# Editing a minibinder against an FRG domain-containing protein

The target was an FRG domain-containing protein from Bacillota.

Target sequence: METVIDKIVYDTVKSLGDFFKQLPSLDVKIKENIFYRGQSNTKYKLTPSVFRNSNLKNENKIYSDIMTECSQEFEDVKLHNEILSKMQHYGVQTRLLDVTVNALVALYFACEGNKNEDGAVFVIKSKDSEIKQYDSDVISILSSLPRFKVDEKKEIKKLAEKAKCKIDKIVPPKVSSIDREIAEFNSDPLIKRLLHEIKKEKPAFEDIINPCDLLNNYFFTPRKNNARIIRQSGAFMIFGLGNEEFEVEEYAERDSDKSYKIIIGRDYKETIIKQLSVCGISKATLHPELYKVAEYIKEKYNN

Starting binder sequence: MSLKEVKRQLREAETKDEVQDIFYDVFNDNADLAKTPKQLRAVRNAVRAILDGKATLDQQKQAVKDYAEALA

Backbone model:
Amino acid sequence: METVIDKIVYDTVKSLGDFFKQLPSLDVKIKENIFYRGQSNTKYKLTPSVFRNSNLKNENKIYSDIMTECSQEFEDVKLHNEILSKMQHYGVQTRLLDVTVNALVALYFACEGNKNEDGAVFVIKSKDSEIKQYDSDVISILSSLPRFKVDEKKEIKKLAEKAKCKIDKIVPPKVSSIDREIAEFNSDPLIKRLLHEIKKEKPAFEDIINPCDLLNNYFFTPRKNNARIIRQSGAFMIFGLGNEEFEVEEYAERDSDKSYKIIIGRDYKETIIKQLSVCGISKATLHPELYKVAEYIKEKYNN
Amino acid sequence: MSLKEVKRQLREAETKDEVQDIFYDVFNDNADLAKTPKQLRAVRNAVRAILDGKATLDQQKQAVKDYAEALA
């Protein structure tokens, strides 16, 4: 008999203390697989900007235009995920979604802006298999997708779905049979073009793309090569070809394996930002470039 | 809540969630009082210890105790 998991309705957060009570329990062992995202309007979905407002058809055009118009900015950027991260930093639409491992950073962003709307902190639970190193093959594969036109990405998706369906039908699962289906997938001319794009960052990349990897979303922490990533404890979710939205339960038990949403009361955003500042989370600490300039000016004239 | 009462509750706490509740009570009573650099460092160290998944129960207790002492 299947056990029904109870849904829990959480009260709207009115203070930093209320927020702490809605976080996953500190005594639960699975803390490493939790990411947070704050959004200043609870109605916004968990989707990368490139998927919003039907912009996915323009992903390759946007990528190509940036590479054409701003080539010098990217001359020293070797990893394709770091190209996307840099584009995202400039406000360009990508298939990356910013997340953080610091719940208070997420709370700050849920409270910053949209003063007439409730904010949200998403508690995003992941499996170990969904968390990748920034230089892993899966991240290289997915970060190469913007180099393809929309019709090409649709065909890559169809090829990956077909191969996955064949692999799923292998019962019992045999490594040799699975490897044969993967090899057939990698023999397709369009997948060979994807392999060539990947090899631009990894010349020694083996000719083995797992079709299932193309259909999933993954988390990774970028290299800590700027103060913003460090200060915000920043990470990314990169979206494959499967789903355009990461789905969460509005009401789920905080210690279950389900991702859920914490609602931040609009009338309390200012109070919560003040409380966060006492805890060391503020605009100045999260945007250190401006803070460094302001500190330099202050020291120059007051020291 | 007095510093003596905070210390007593910390000694009796058996879980990290109990230590977080103690921090929350101290913080809510005193949020306007953390004004000196020492007090700000203490509250920020306590927050870091509470949010750190690798911090031990005793490390969290010590950080909350230090925060309460800095307020006294």
């Amino acid at each position: 008999m299947e056990t029904v998991i109870d849904k829990i309705v959480y009260d709207t957060v009115k203070s930093l203390g209320d927020f702490f009570k809605q976080l996953p329990s500190l005594d639960v062992k699975i803390k490493e697989n939790i990411f947070y995202r704050g959004q200043s309007n609870t109605k916004y979905k968990l989707t990368p900007s490139v998927f919003r407002n039907s912009n996915l058809k323009n992903e390759n055009k946007i990528y190509s235009d940036i590479m054409t118009e701003c080539s010098q900015e990217f001359e020293d950027v070797k990893l394709h995920n770091e190209i996307l991260s840099k584009m995202q930093h400039y406000g360009v639409q990508t298939r990356l979604l910013d997340v953080t491992v610091n719940a208070l950073v997420a709370l700050y962003f849920a409270c910053e802006g949209n003063k007439n709307e409730d904010g949200a902190v998403f508690v995003i639970k992941s499996k170990d298999s969904e968390i990748k190193q920034y230089d892993s093959d899966v991240i290289s594969i997915l970060s190469s997708l913007p180099r393809f036109k929309v019709d090409e990405k649709k065909e890559i998706k169809k090829l990956a779905e077909k191969a996955k369906c064949k692999i799923d039908k292998i019962v019992p699962p045999k490594v040799s049979s699975i490897d044969r289906e993967i090899a057939e997938f990698n023999s397709d001319p369009l997948i060979k073009r994807l392999l060539h794009e990947i090899k631009k960052e990894k010349p020694a990349f083996e000719d083995i793309i797992n079709p299932c990897d193309l259909l999933n979303n993954y988390f990774f922490t970028p290299r800590k090569n700027n103060a913003r990533i460090i200060r915000q404890s920043g990470a990314f979710m990169i979206f494959g070809l499967g789903n355009e939205e990461f789905e969460v339960e509005e009401y789920a038990e905080r210690d279950s394996d389900k991702s859920y949403k914490i609602i931040i009361g609009r009338d309390y955003k200012e109070t919560i930002i003040k409380q966060l500042s006492v805890c060391g989370i503020s605009k100045a600490t999260l945007h250190p470039e401006l803070y460094k300039v302001a500190e330099y000016i202050k020291e120059k004239y007051n020291n | 809540m007095s510093l003596k009462e905070v210390k007593r509750q910390l000694r009796e706490a058996e879980t990290k969630d109990e230590v977080q509740d103690i921090f929350y009570d101290v913080f809510n009573d005193n949020a306007d009082l953390a004004k000196t650099p020492k007090q700000l460092r203490a509250v920020r160290n306590a927050v870091r210890a509470i949010l750190d998944g690798k911090a031990t129960l005793d490390q969290q207790k010590q950080a909350v105790k230090d925060y309460a002492e800095a307020l006294a």

All structures and outcomes here are a model's predictions, and real binding may differ.

## Round 1: Y24Q

Y24, on the binder's second helix, lay against target G17 and K21. Replacing it with glutamine weakened the modelled interaction. The variant could not be placed reliably, but a flexible, polar amide may have been a poor cover for the surface at target G17.

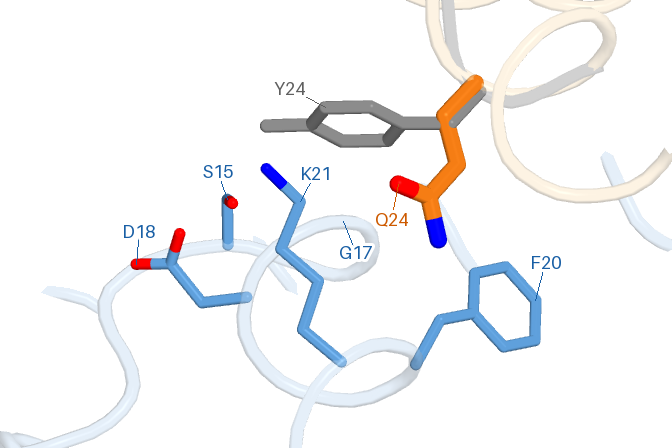
Y24Q overlaid on the parent pose, with the old side chain gray, the new one orange and target residues, including G17 and K21, blue. Here and below, any dashes link polar atoms that lie close in one sampled model; the discussion ignores those that don't recur across predictions.

## Round 2: T15I

Isoleucine replaced T15, a binder loop residue that only grazed target D27. By the model, binding became far less likely, and no dependable pose emerged. So faint a contact does not explain the loss; the loop may have tolerated a branched hydrocarbon poorly.

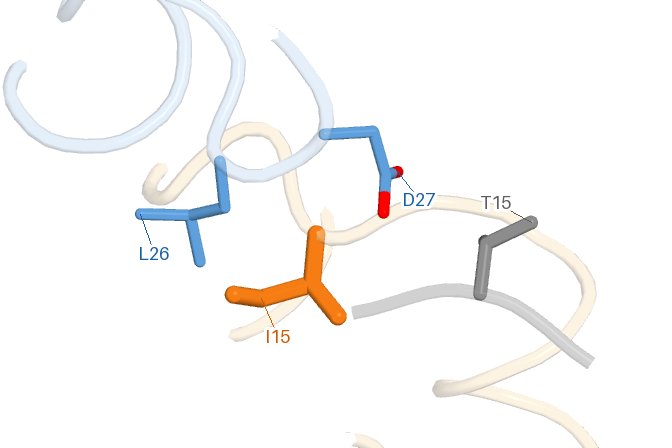
T15I overlaid on the parent pose, near target L26 and D27.

## Round 3: V43I

V43I added one carbon to a third-helix side chain that rested on target V278. The predicted interaction weakened. The binder's position was uncertain, so crowding against the target's valine is only a possible cause.

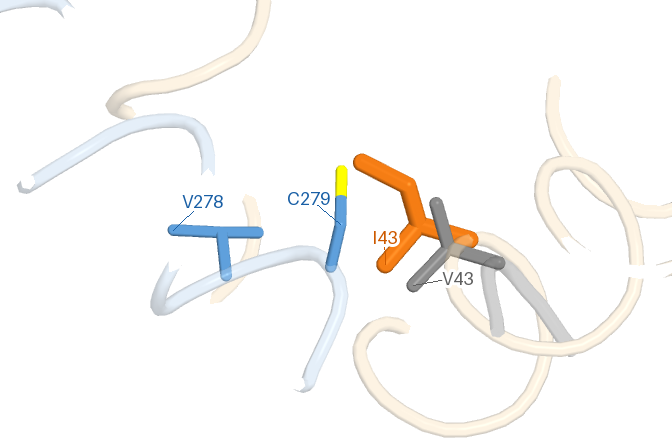
V43I beside target V278 and C279.

## Round 4: D17L and N28L

Two residues of the second helix became leucine. D17 had hydrogen-bonded to target S25 and the L26 backbone, and through its own backbone to target D27, despite their like charges. N28 had merely brushed target Q275.

The modelled interaction was much weaker, with no clear pose. Loss of the aspartate's side-chain hydrogen bonds is a plausible cause, although neither edit was tested alone.

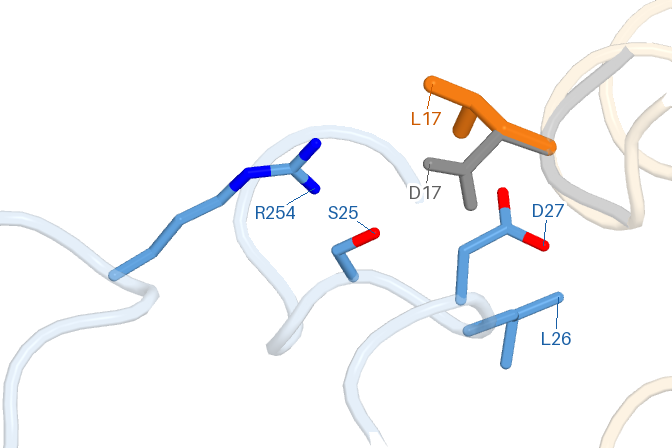
D17L overlaid on the parent pose, near target S25, L26 and D27.

## Round 5: F23T and R44W

F23T removed a second-helix ring that lightly touched target F20. R44W replaced a third-helix arginine that hydrogen-bonded to the backbone of target S277 and V278 and lay against C279 and G280.

Predicted binding fell sharply, and the model found no reliable arrangement. Tryptophan probably could not reproduce arginine's bonds to several backbone carbonyls, though F23T may also have contributed.

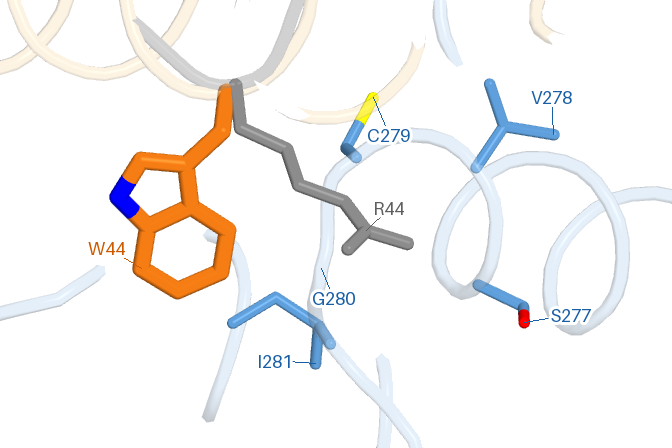
R44W overlaid on the parent pose, beside target S277 to I281.

## Round 6: K16M and R44H

Methionine replaced K16, which leaned from the second helix onto target L26 and D27 and made a backbone hydrogen bond to the latter. Histidine replaced R44, the partner of the target backbone at S277 and V278.

The model rated this pair far less likely to bind and left its placement unresolved. Each edit removed a positive charge, and their effects could not be separated here.

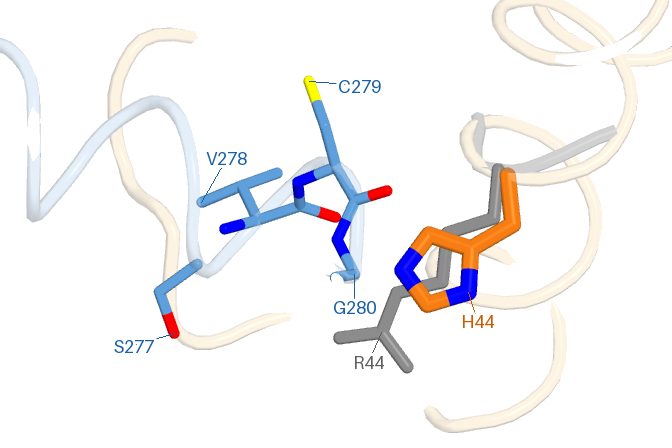
R44H overlaid on the parent pose, beside target S277 to G280.

## Round 7: A31P

A31, in a binder loop at the fringe of target V278, became proline. The computed interaction was weaker, without a trustworthy pose. Proline restricts the backbone and may have shaped the loop unfavorably in this sequence, but the contacts gave no explanation.

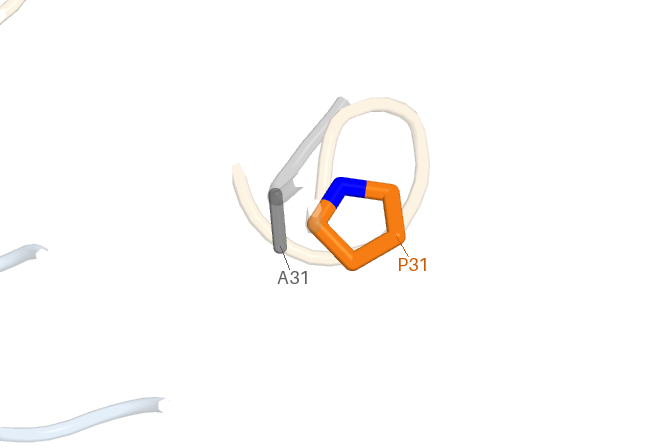
A31P overlaid on the parent pose, with no target residue close enough to draw.

## Round 8: R44H

R44H was next made alone, again removing the arginine that bonded to the backbone of target S277 and V278. The modelled interaction became far weaker, so this edit needed no help from K16M to do harm. No firm pose was available, but histidine is probably too short, and too seldom charged, to engage the carbonyls at the end of that target helix.

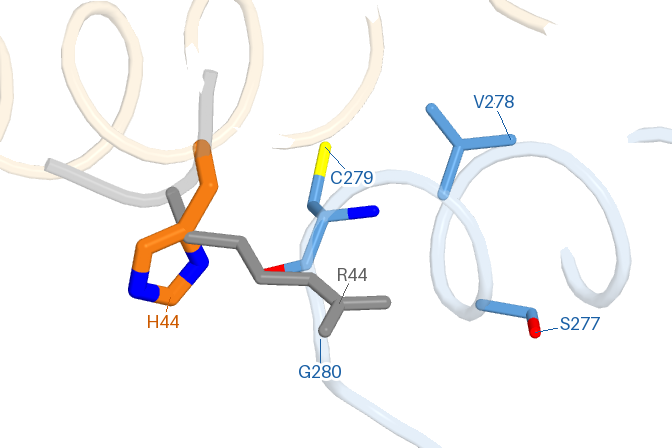
R44H beside target S277, V278, C279 and G280.

## Round 9: Y24A

With the starting design still the parent sequence, Y24A removed the ring lying on target G17 and K21. The modelled interaction grew far stronger, and the variant became the parent sequence.

A24 kept both contacts. Binder D25 gained a salt bridge to target K21, and binder N28 gained hydrogen bonds to target S15 and the G17 backbone. Meanwhile, binder Q20 left target L26, and binder F27 and V43 left target V278. Since glycine has no side chain, a small, helix-favoring alanine opposite it probably let the helices settle together as neither tyrosine nor glutamine could.

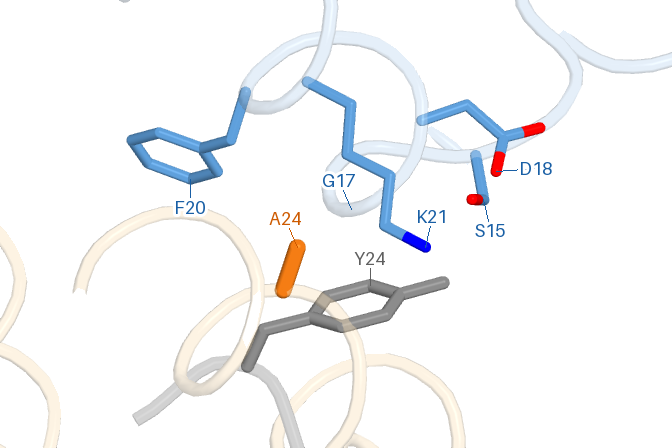
Y24A facing target G17 and K21, with S15, D18 and F20 nearby.

## Round 10: T15K and A31P

Two loop edits came together: lysine for T15, which skimmed target D27, and proline for A31, which now rested on target Q275. Binding became more likely by the model, and both were carried forward.

Neither new residue held a steady target contact. Binder L33 instead met target Q275, and binder Q20 bonded to the backbone of target L23. Binder D17 lost its contacts with target S25 and exchanged one like-charged target neighbor, D27, for another, D255.

The benefit therefore seemed indirect and could not be assigned to either edit. Proline, unfavorable earlier, may have suited the A24 background, or lysine may have outweighed its cost.

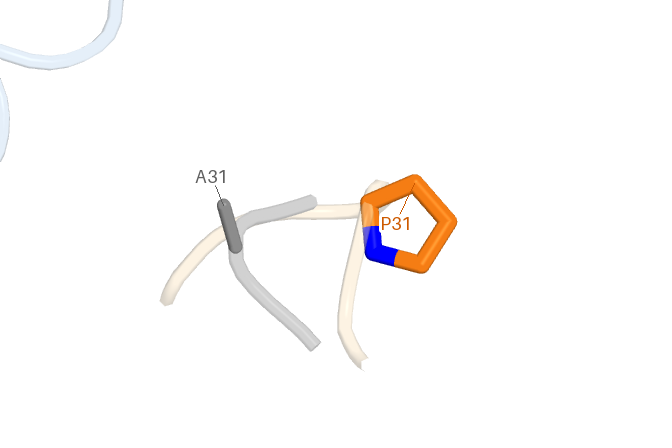
A31P with the previous binder overlaid on the new pose and no target residue close enough to draw.

## Round 11: D25N

D25N neutralized the second-helix aspartate that formed a salt bridge with target K21. Predicted binding hardly changed, and the parent sequence was kept. N25 hydrogen-bonded to the same lysine, suggesting that a neutral polar partner sufficed.

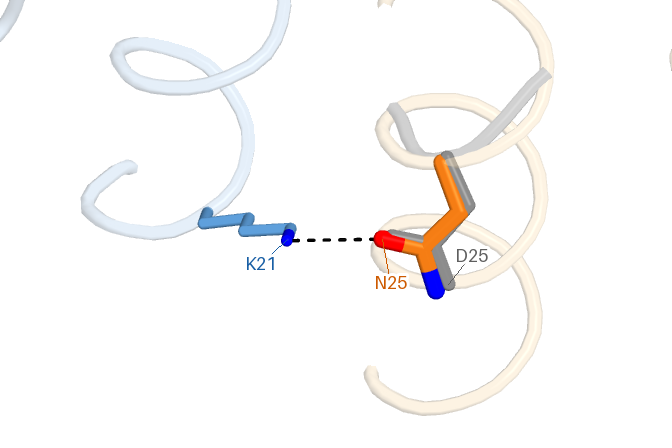
D25N beside target K21.

## Round 12: F27L

Leucine replaced F27, whose ring reached from the second helix to target L16 and Q275. This strengthened the modelled interaction, and the edit joined the parent sequence.

L27 nestled against target L16, G17 and F20, while the backbone of binder P31 gained a hydrogen bond to target Q275. Binder R44 lost its bond to target S277, and binder V47 its contact with target C279. The smaller hydrophobic side chain apparently fitted the target helix well enough to outweigh those losses.

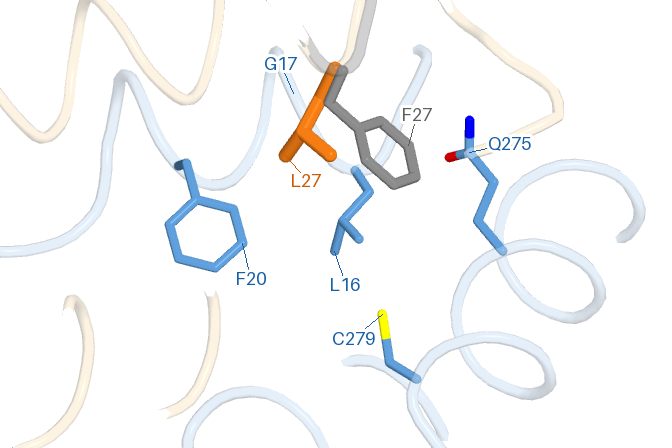
F27L among target L16, G17, F20 and Q275.

## Round 13: L27H and L40Y

Histidine replaced L27, which contacted target L16, G17 and F20, and tyrosine replaced the third helix's L40, which sat on target V278. The variant was much less likely to bind, by the model.

The binder shifted: H27 only grazed target H89, and Y40 lay among target I66, C70, E73, F74 and Y90. Hydrogen bonds to target R254, L23 and Q275 disappeared. Added polarity at position 27, added bulk at 40, or both probably disrupted the original hydrophobic fit.

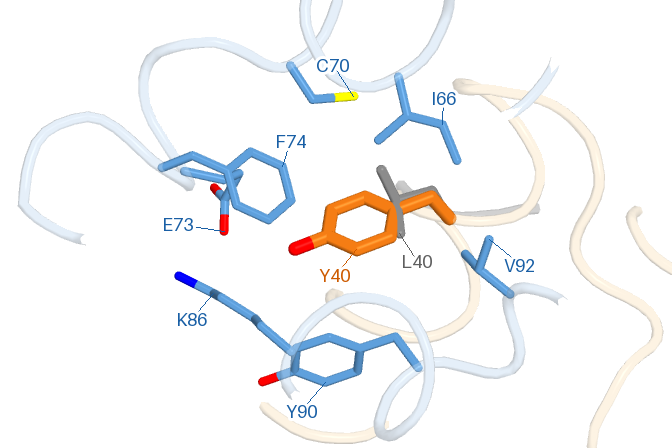
L40Y near target I66, F74 and Y90, with the previous binder overlaid on the new pose.

## Round 14: Q20I

Q20, on the second helix, lay against target F20 and hydrogen-bonded to the target backbone at F20 and L23. Changing it to isoleucine left the computed interaction about level, and the edit was not retained.

I20 touched target F20 and L26, while binder D17 returned to target S25 and left R254 and D255. Nonpolar contact may have compensated for the missing hydrogen bonds.

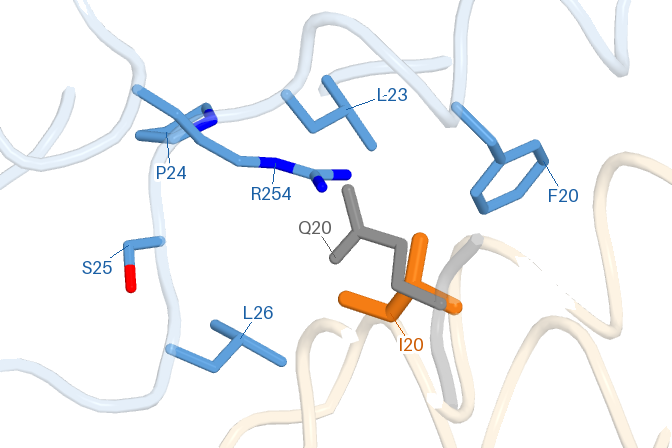
Q20I near target F20, L23 and L26.

## Round 15: D32W

Tryptophan took the place of D32, a binder loop residue in marginal contact with target V278. A large drop in predicted binding followed. The binder adopted a different pose, with W32 just reaching target V101. The old contact does not account for this, though a bulky ring in place of a small acid may have disturbed the loop.

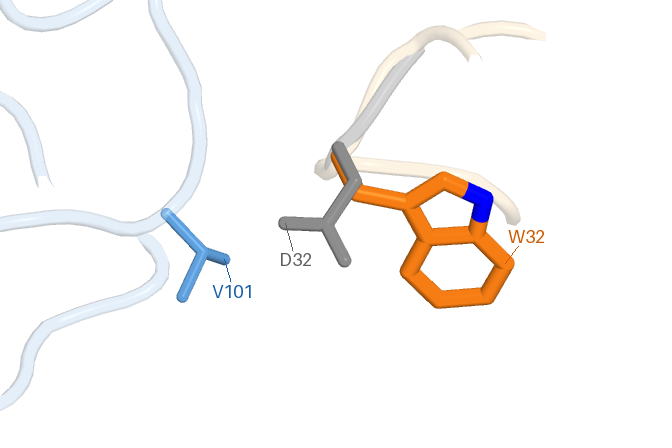
D32W near target V101, with the previous binder overlaid on the new pose.

## Round 16: Q20R

Q20R put a longer, charged side chain where glutamine had bonded to the backbone of target F20 and L23. The model judged binding about equally likely, so the parent sequence stood.

R20 kept those bonds, added one to the backbone of target P24, and lay along target F20, L23 and L26. Binder K15 and K16 also gained contacts around target D27. Repulsion between the new arginine and target R254, which also lost its bond to binder D17, may have cancelled these gains.

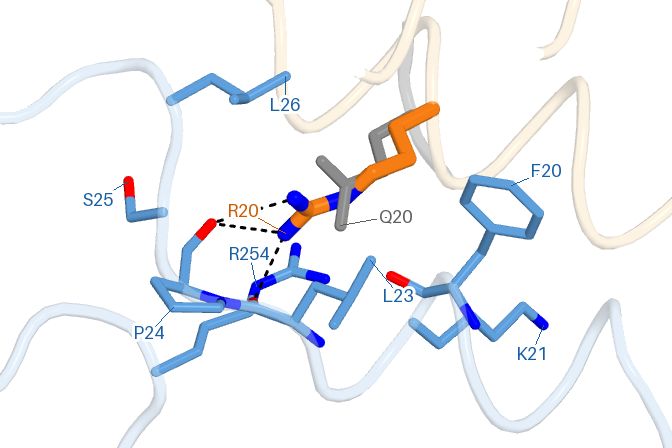
Q20R among target F20, L23, P24, L26 and R254.

## What the target wants from a binder

The best design came from round 12. It carried T15K, Y24A, F27L and A31P, and its modelled interaction was far stronger than that of the start.

Final binder sequence: MSLKEVKRQLREAEKKDEVQDIFADVLNDNPDLAKTPKQLRAVRNAVRAILDGKATLDQQKQAVKDYAEALA

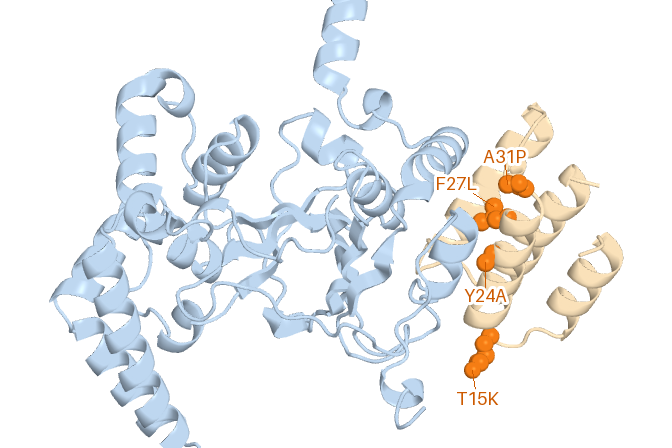
The final complex, with the target pale blue, the binder pale orange and side chains that differ from the start as orange spheres.

The predictions favored a compact hydrophobic face, with alanine at binder position 24 over target G17 and leucine at 27 against target L16 and F20. Binder F23, V47, I50 and L51 also surrounded target F20, while binder L33 and L40 covered target V278.

Around this core, the model favored arginine at binder position 44, bonded to the target backbone at V278. Binder N28 bonded to target S15 and D18, and binder D21 and D25 paired with target R254 and K21, respectively. Position 25 also accepted asparagine, and position 20 isoleucine or arginine, without predicted gain.

The predictions argued against tyrosine or glutamine at binder position 24, histidine at 44, isoleucine at 15 or 43, and tryptophan at 32. D17L with N28L, F23T with R44W, and L27H with L40Y were disfavored as pairs. Proline at 31 was favored only alongside K15 and A24, so it should not be assumed to help elsewhere.